Q: The target is a probable nicotinate-nucleotide adenylyltransferase from a Chloroflexota bacterium.

Target sequence: MMGQRIGFMGGTFDPPHIGHLILASNAKQNLDLDEVWFIPAGNPYRKEGEGVSSADDRLAMLEKAVDEIEWAQVKTYELERAGPTYTIDTVLKLPNTGILWWFILGSDALVDMEFWKEPERIIDLVRLAVGTRPGVEPKEGVARLESRLPGVSQRIDYVEMPEVDISSRDVRNRIRAGKSTEFLLQKQVQTVIEELGLYKQE

Starting minibinder sequence: MIEEFIERMEKLLKEYPNLNKNLREDFQNLKEAYENGDKEKMIEALEDMLITAVDGPVGDSDEFVELMMTAQEILDEVKEEVAQ

The two are predicted to dock like this:
Amino acid sequence: MMGQRIGFMGGTFDPPHIGHLILASNAKQNLDLDEVWFIPAGNPYRKEGEGVSSADDRLAMLEKAVDEIEWAQVKTYELERAGPTYTIDTVLKLPNTGILWWFILGSDALVDMEFWKEPERIIDLVRLAVGTRPGVEPKEGVARLESRLPGVSQRIDYVEMPEVDISSRDVRNRIRAGKSTEFLLQKQVQTVIEELGLYKQE
Amino acid sequence: MIEEFIERMEKLLKEYPNLNKNLREDFQNLKEAYENGDKEKMIEALEDMLITAVDGPVGDSDEFVELMMTAQEILDEVKEEVAQ
């Protein structure tokens, strides 16, 4: 029986942007993944809809972002949970029979991992697919992480990708300023943003 | 409540010096706004911080979660003060 190779990526996706897709695509290709699961984060700190787009709006944008991508799936594990959502809780809900898992993240997220809840359990259950600039590995951050999480270096697969400096925060700021998001967002995501009236100045 | 929040955040960021750059910037903006009495900028910084906490690679320790819930409470209070 052939085992599946699945990556997963977290984030608010508020909005999802081409940087997310580039990382997912390069992880899929470089690690020969069968699928990549996009798991939008819950918002445990705020009342629904304040400051962060609602779960329904973020889900609507994300579903449009991936509907043309045959290997991408959206999973709502974290949106279905009230209260704080720890990464370890999401990892524990992943199907584990016949599946190898990669947690797909940027190198800046990797160096913060020592701060997370039960990070040693996370690396026991999944591998890490870490996006990195061509020819650059985050050696100092990884050395610190290795001292706090012995064995983590053996769980990392680096994913070389074009350097892309796009963030959802910058995209939201561009929209508020009336600047174009062309080629930063897929056209269908831009359409959802306009239809829902997201990120407009009040 | 905000002075205790600032003290706890400073302690946290000192313990984790490599913690998310955006969170550090958001927190610095909050401190400056608080020192200047600029409630509109306090709202802005707290909103940014709470978004960063959901978006980012910031880990989910129990203490961090409690701090972000406190940040939401402070945000609610400052918004009510400005609205009056």
């Amino acid at each position: 029986m052939m085992g599946q190779r699945i990556g997963f990526m977290g984030g608010t996706f508020d909005p999802p942007h081409i940087g997310h897709l580039i990382l997912a695509s390069n992880a899929k290709q470089n690690l020969d993944l069968d699928e990549v699961w996009f798991i939008p984060a819950g918002n445990p700190y705020r009342k629904e809809g304040e400051g962060v787009s609602s779960a329904d709006d973020r889900l609507a944008m994300l579903e449009k972002a991936v509907d043309e991508i045959e290997w991408a799936q959206v999973k709502t594990y974290e949106l279905e949970r009230a209260g704080p959502t720890y990464t370890i809780d999401t990892v524990l809900k992943l199907p584990n029979t016949g599946i190898l898992w990669w947690f797909i993240l940027g190198s800046d997220a990797l160096v913060d991992m020592e701060f997370w809840k039960e990070p040693e359990r996370i690396i026991d259950l999944v591998r890490l697919a870490v996006g990195t600039r061509p020819g650059v590995e985050p050696k100092e951050g990884v050395a610190r992480l290795e001292s706090r999480l012995p064995g983590v270096s053996q769980r990392i697969d680096y994913v070389e990708m074009p350097e892309v400096d796009i963030s959802s925060r910058d995209v939201r700021n561009r929209i508020r300023a009336g600047k174009s998001t062309e080629f930063l967002l897929q056209k269908q995501v831009q359409t959802v943003i306009e239809e829902l009236g997201l990120y407009k100045q009040e | 409540m905000i002075e205790e929040f600032i003290e706890r955040m400073e302690k946290l960021l000192k313990e984790y010096p490599n913690l998310n750059k955006n969170l550090r910037e958001d927190f610095q903006n909050l401190k400056e706004a608080y020192e200047n009495g600029d409630k509109e900028k306090m709202i802005e910084a707290l909103e940014d911080m709470l978004i960063t906490a959901v978006d980012g690679p910031v880990g989910d320790s129990d203490e961090f979660v409690e701090l972000m819930m406190t940040a939401q409470e402070i945000l609610d209070e400052v918004k009510e003060e400005v609205a009056q």

A: All structures and binding outcomes here are computed predictions, not measurements.

Q: P57→Q in the binder: keep or toss, as far as binding goes?

A: Keep; predicted binding improves. The proline sits in a binder loop, resting against target D108, A109 and D112, with a backbone hydrogen bond to W116. Glutamine only grazes the target, but in binder helix 4, M69 gains contact with target Y45 and Q72 forms a hydrogen bond to target R46. Proline restricts the backbone, so removing it may let the binder settle more favorably. This becomes the best design so far.

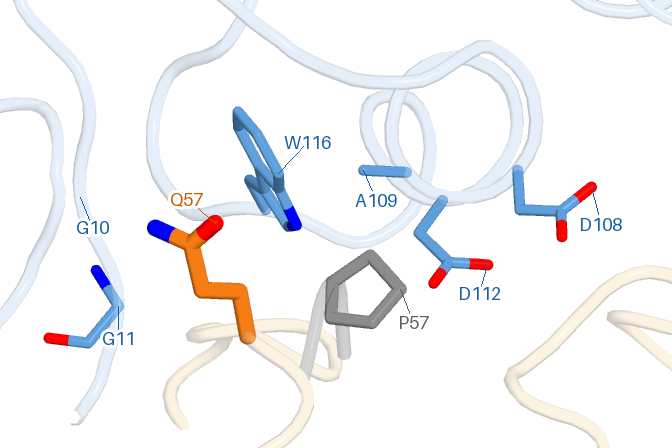
P57→Q near target D108, A109, D112 and W116, with the old side chain in gray, the new one in orange and target residues in blue. Here and below, any dashes link polar atoms that lie close in one sampled model; the discussion ignores those that don't recur across predictions.

Q: Would adding E47→N make a stronger or a weaker candidate for binding?

A: Neither; it seems equivalent in the predictions. E47, in binder helix 3, forms a salt bridge with target R46, whereas the shorter, neutral asparagine finds no lasting partner. That bridge appears dispensable. The edit is not carried forward.

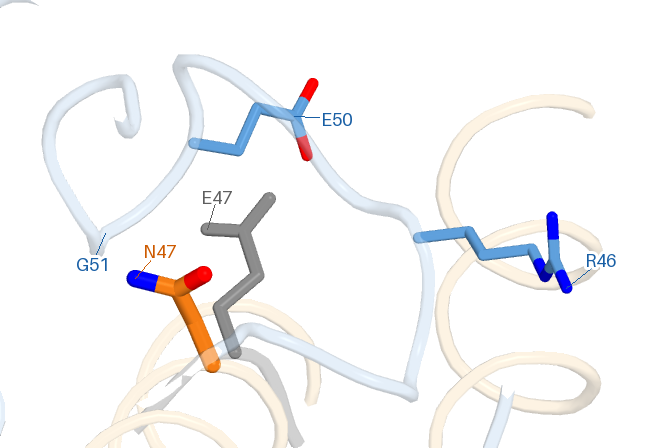
E47→N, shown with target R46, E50 and G51.

Q: Is the V54→N variant worth synthesizing if my goal is tighter binding?

A: No, it is predicted to bind worse than the best design so far. Valine in helix 3 nestles against target T12, N43 and Y45, while asparagine lies against P44 instead. Binder K79 gains a salt bridge with target E50, but binder Q72 loses its hydrogen bond to target R46. The polar amide probably replaces valine's nonpolar packing poorly.

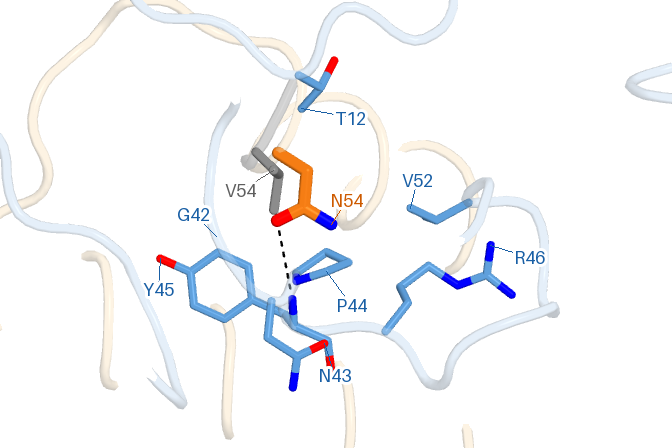
V54→N, shown with target T12, N43, P44 and Y45.

Q: If we make V54→A instead, do we lose affinity?

A: Yes, predicted affinity falls. Alanine's methyl group only brushes target T12, giving up valine's contacts with N43 and Y45. Binder Q72 and D76 find new polar partners, but binder Y16, D55 and M69 each lose some packing. Alanine seems too small for this site, so valine stays.

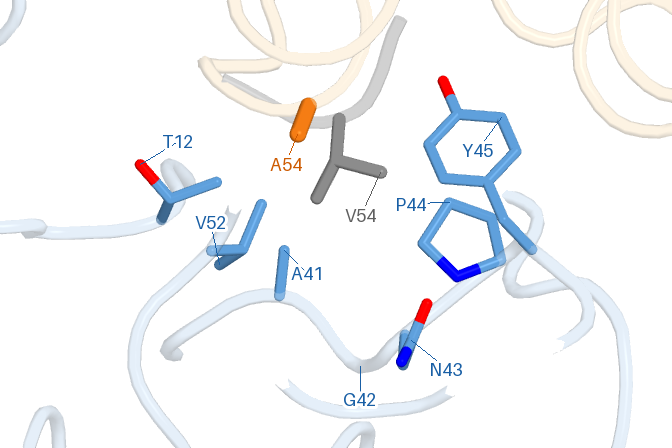
V54→A, with target T12, N43 and Y45 among the residues drawn.

Q: Is E47→H bad news for binding?

A: Yes, the prediction is bad news. Histidine gives up the salt bridge to target R46 and only skims target R172 and R176. Asparagine loses the same bridge harmlessly, so the cause probably lies elsewhere. Here binder L50 and Q72 also lose contacts with target R46, and binder V54 with target N43, suggesting that the ring unsettles the surrounding interface. E47 stays.

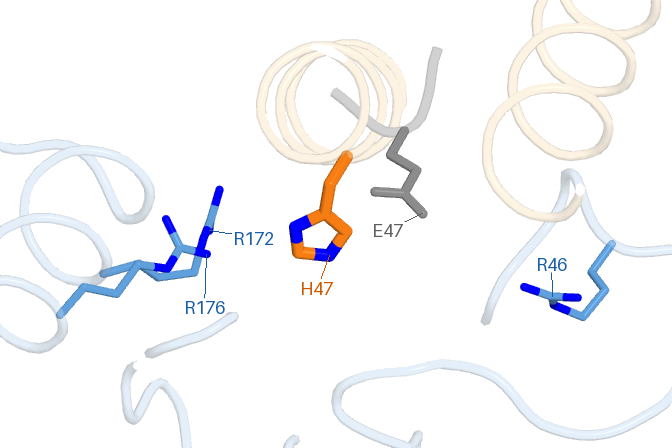
E47→H, shown with target R46, R172 and R176.

Q: S61→T: keep or toss?

A: Either; modelled binding is about the same. This loop serine already touches target F115. Threonine, with its extra methyl group, also reaches target W116, and its backbone forms a hydrogen bond with that of F115. The added contacts bring no clear benefit, and the best design so far retains serine.

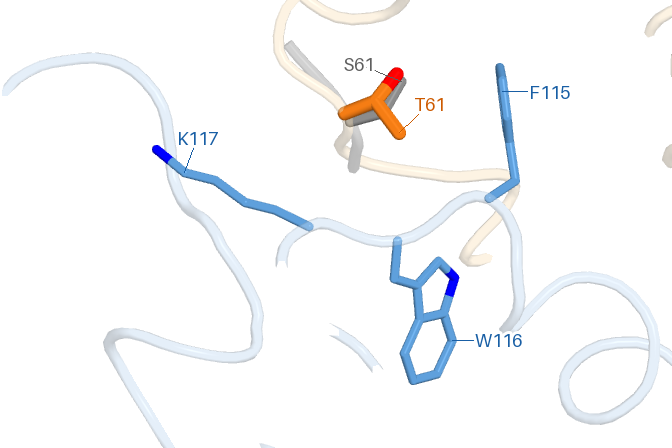
S61→T beside target F115, W116 and K117.

Q: Would the V54→Y variant be a stronger or a weaker candidate?

A: Stronger, the predictions suggest. Tyrosine keeps valine's contacts with target T12 and N43, trades Y45 for D14 and V52, and hydrogen-bonds to D14 and R58. Its ring offers a broad packing surface tipped with a hydroxyl that can both donate and accept hydrogen bonds, which plausibly suits this partly charged site.

Elsewhere, binder E15 forms a salt bridge with target R148. Target R169 switches its salt bridge from binder D26 to D48 and gains contact with binder I51, while binder D55 lets go of target T12. The best design so far now carries P57→Q/V54→Y.

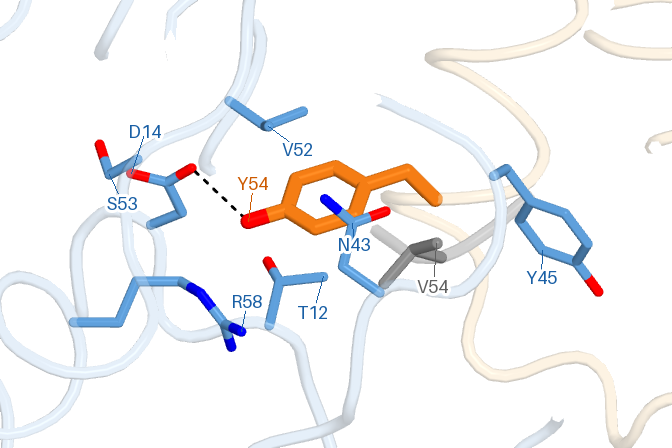
V54→Y among target T12, D14, N43, Y45, V52 and R58.

Q: For tighter binding, is P17→E worth making on that background?

A: No, it is expected to bind far worse. This loop proline leans on target R144. Glutamate might look like a natural partner for arginine, yet it makes no stable target contact. Nearby, binder E15 loses its backbone hydrogen bond to target R144 and its salt bridge to R148, and the bridge from binder D48 to target R169 also goes. Proline's rigidity may hold this loop in a useful shape, and it is retained.

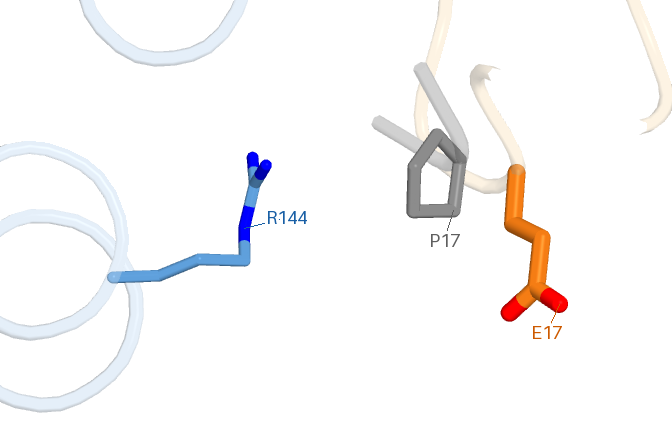
P17→E, shown with target R144.

Q: Does Y54→D cost us affinity?

A: Yes, computed affinity drops. Aspartate lies along target P44, Y45 and R46, hydrogen-bonding to the backbone of Y45 and R46 and forming a salt bridge with R46. It abandons tyrosine's contacts, including those with target D14 and R58, and binder D76 ends up near the like-charged target E50. The new polar contacts apparently cannot make up for the long aromatic side chain, so tyrosine stays.

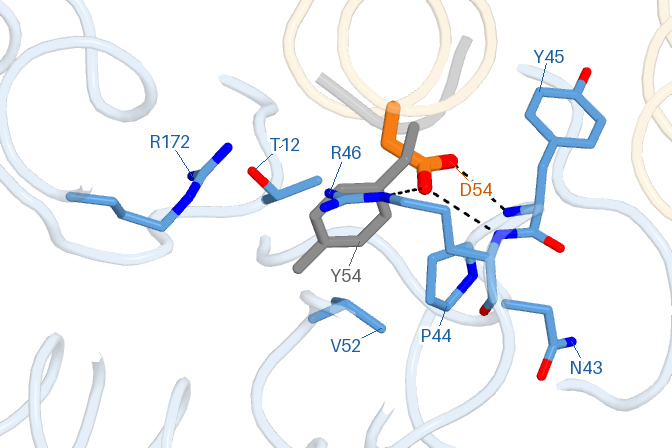
Y54→D, shown with target T12, N43, P44, Y45 and R46.

Q: Would D60→P be bad news for the binder?

A: No, it is predicted to be neither good nor bad. The loop aspartate hydrogen-bonds to target Y45, touches Y86 and pairs its backbone with that of K117. Proline, which lacks a backbone NH, keeps only the Y86 contact. Meanwhile binder Q57 gains contacts with target A41, G42 and Y45, which may offset the loss. The edit is set aside.

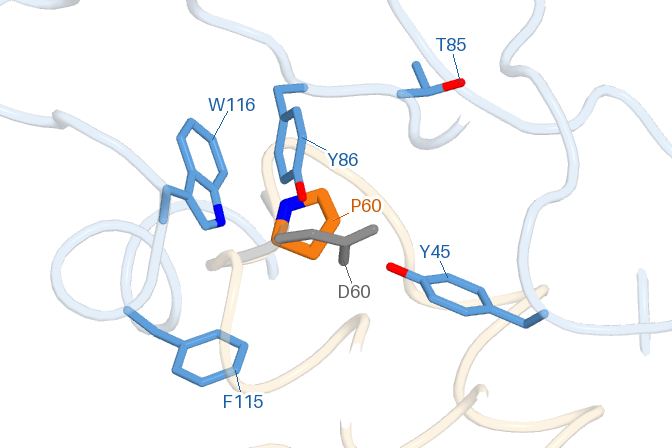
D60→P near target Y45, T85 and Y86.

Q: Keep or toss Y54→I?

A: Toss; predicted binding worsens. Isoleucine sits against target T12, N43, P44 and Y45, much as valine does, and has no hydroxyl for D14 or R58. The wider interface also reverts: binder D26 and D55 recover their earlier contacts, while E15, D48 and I51 lose those that come with tyrosine. A branched hydrophobic side chain seems insufficient to match it.

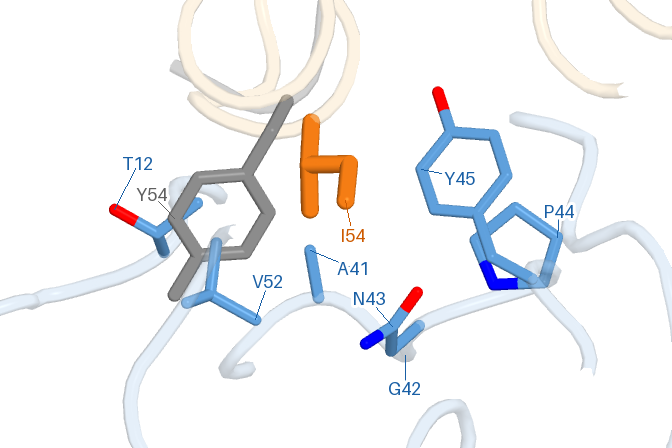
Y54→I, shown with target T12, N43, P44 and Y45.

Q: Does D48→E give a stronger or a weaker candidate?

A: Neither; the two look equivalent as modelled. Both acids form a salt bridge from helix 3 to target R169, whose flexible side chain can presumably accommodate glutamate's extra length. The best design so far keeps D48.

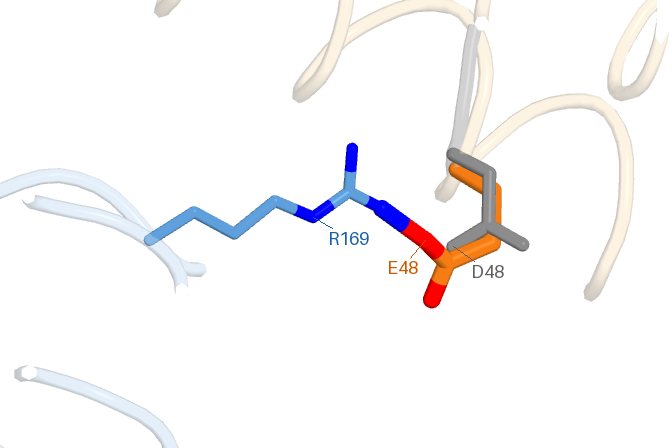
D48→E beside target R169.

Q: Is Q57→N worth synthesizing for a tighter complex?

A: Probably not; predicted binding looks unchanged. Glutamine has only glancing contact with target A109 and W116 in this background, and the shorter asparagine has no persistent contact, although binder V58 gains a backbone hydrogen bond to target W116. This fits the idea that the earlier gain comes from removing proline. Q57 remains.

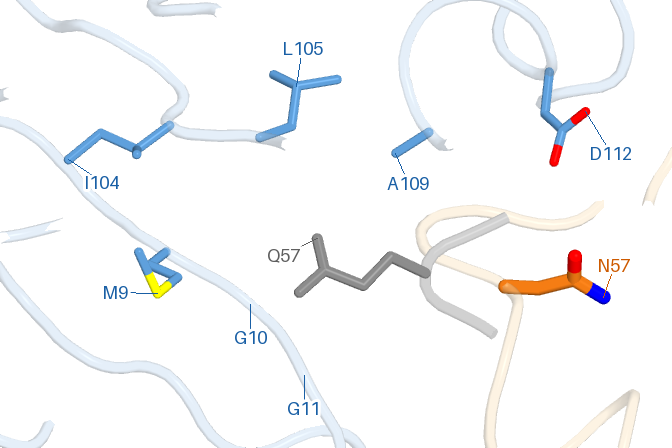
Q57→N, shown with target G10, G11, A109 and D112.

Q: If we make D55→L, do we lose affinity?

A: Yes, predicted affinity falls sharply. Aspartate in helix 3 forms a salt bridge with target R172; the uncharged leucine cannot, and rests against target T12. Binder Y54 also loses its hydrogen bond to target D14, binder E15 its bridge to target R148, and binder I51 its contact with target R169. The charge pair may help position the helix, and with it the neighboring tyrosine. D55 stays.

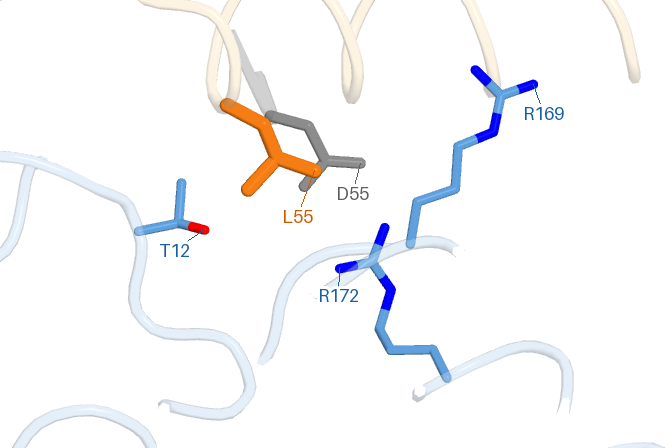
D55→L, shown with target T12, R169 and R172.

Q: Does Q57→R spell bad news for binding?

A: No, the predicted effect is neutral. Where glutamine hardly engages the target, the long arginine reaches target P44 and hydrogen-bonds to Y45, T85 and the backbone of G42. Binder V58 and Q72 gain contacts too. The contacts do not explain why all this brings no improvement, and the edit is not adopted.

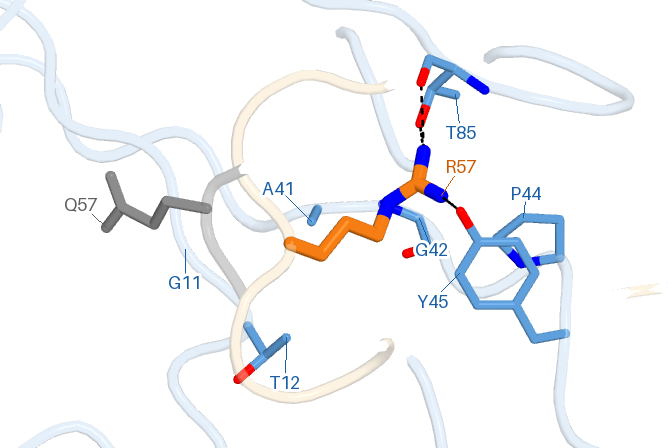
Q57→R among target G42, P44, Y45 and T85.

Q: And D62→L: keep or toss?

A: Either; computed binding is essentially unaffected. Aspartate in helix 4 has a hydrogen bond to target Y86 and a salt bridge with K117. Leucine gives up those bonds but lies against both residues, whose ring and long carbon chain offer nonpolar surface. Binder N18 and L19 gain backbone hydrogen bonds to target D112, while binder L12 and E15 lose contacts. The changes may balance out, and D62 is retained.

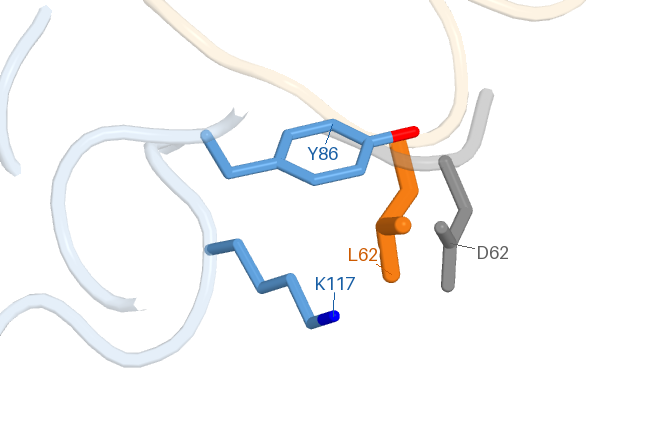
D62→L beside target Y86 and K117.

Q: Would Y54→F be a stronger or a weaker candidate?

A: Weaker, going by the prediction. Phenylalanine still fits against target T12, N43 and V52, and also touches A41, G42 and R58, but the hydrogen bonds to D14 and R58 are gone. Binder I51 also loses contact with target R169. Since the side chains differ only by a hydroxyl, this trial is the most direct sign that the hydroxyl matters. Tyrosine stays.

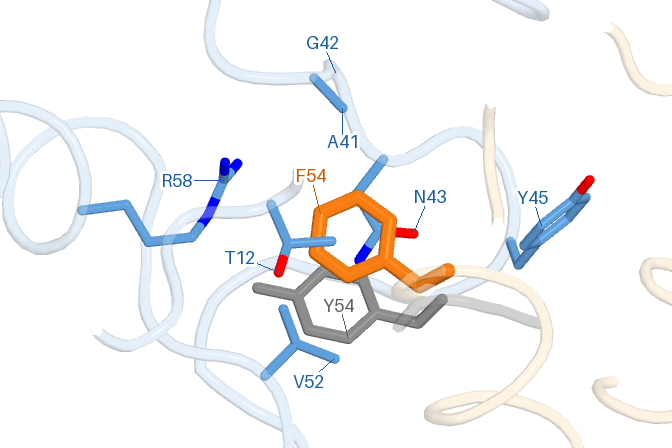
Y54→F, shown with target T12, A41, G42, N43, V52 and R58.

Q: Which design comes out best overall?

A: The one carrying P57→Q/V54→Y. It is predicted to bind far better than the starting design, with moderate confidence in the modelled interface.

Final sequence: MIEEFIERMEKLLKEYPNLNKNLREDFQNLKEAYENGDKEKMIEALEDMLITAYDGQVGDSDEFVELMMTAQEILDEVKEEVAQ

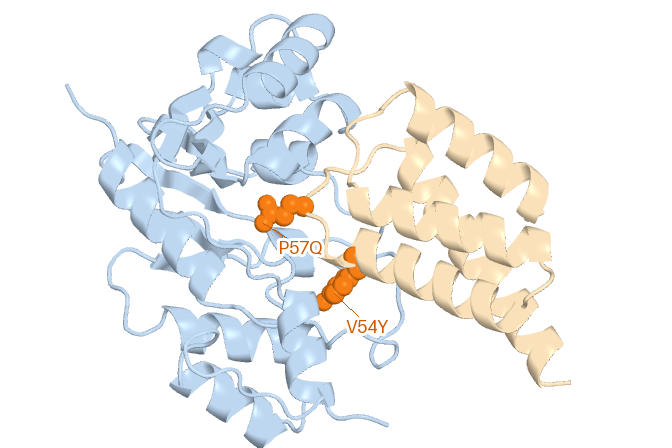
The whole final complex, with the target in pale blue, the binder in pale orange and the side chains from P57→Q/V54→Y as orange spheres.

Q: What does this target want from a binder?

A: The predictions favor an interface built around binder helix 3. Position 54 does best with tyrosine, whose ring meets target T12, N43 and V52 while its hydroxyl reaches D14 and R58. Beside it, aspartate at 55 pairs with target R172, and either acid at 48 pairs with target R169. The binder's loops differ in their needs: proline is favored at 17, against target R144, whereas at 57 glutamine beats proline, and asparagine or arginine serves about as well.

Binder L12, Y16, L19 and F64 surround target F115, and binder L50, A53 and M68 cover target Y45, though no trial tests these largely hydrophobic contacts. Binder positions 60, 61 and 62 tolerate the replacements tried, with no predicted gain.

The predictions argue most strongly against glutamate at 17 and leucine at 55, and also against histidine at 47 and every alternative to tyrosine tried at 54. Extra contacts alone do not reliably improve predicted binding, so each edit needs weighing against what it disturbs elsewhere.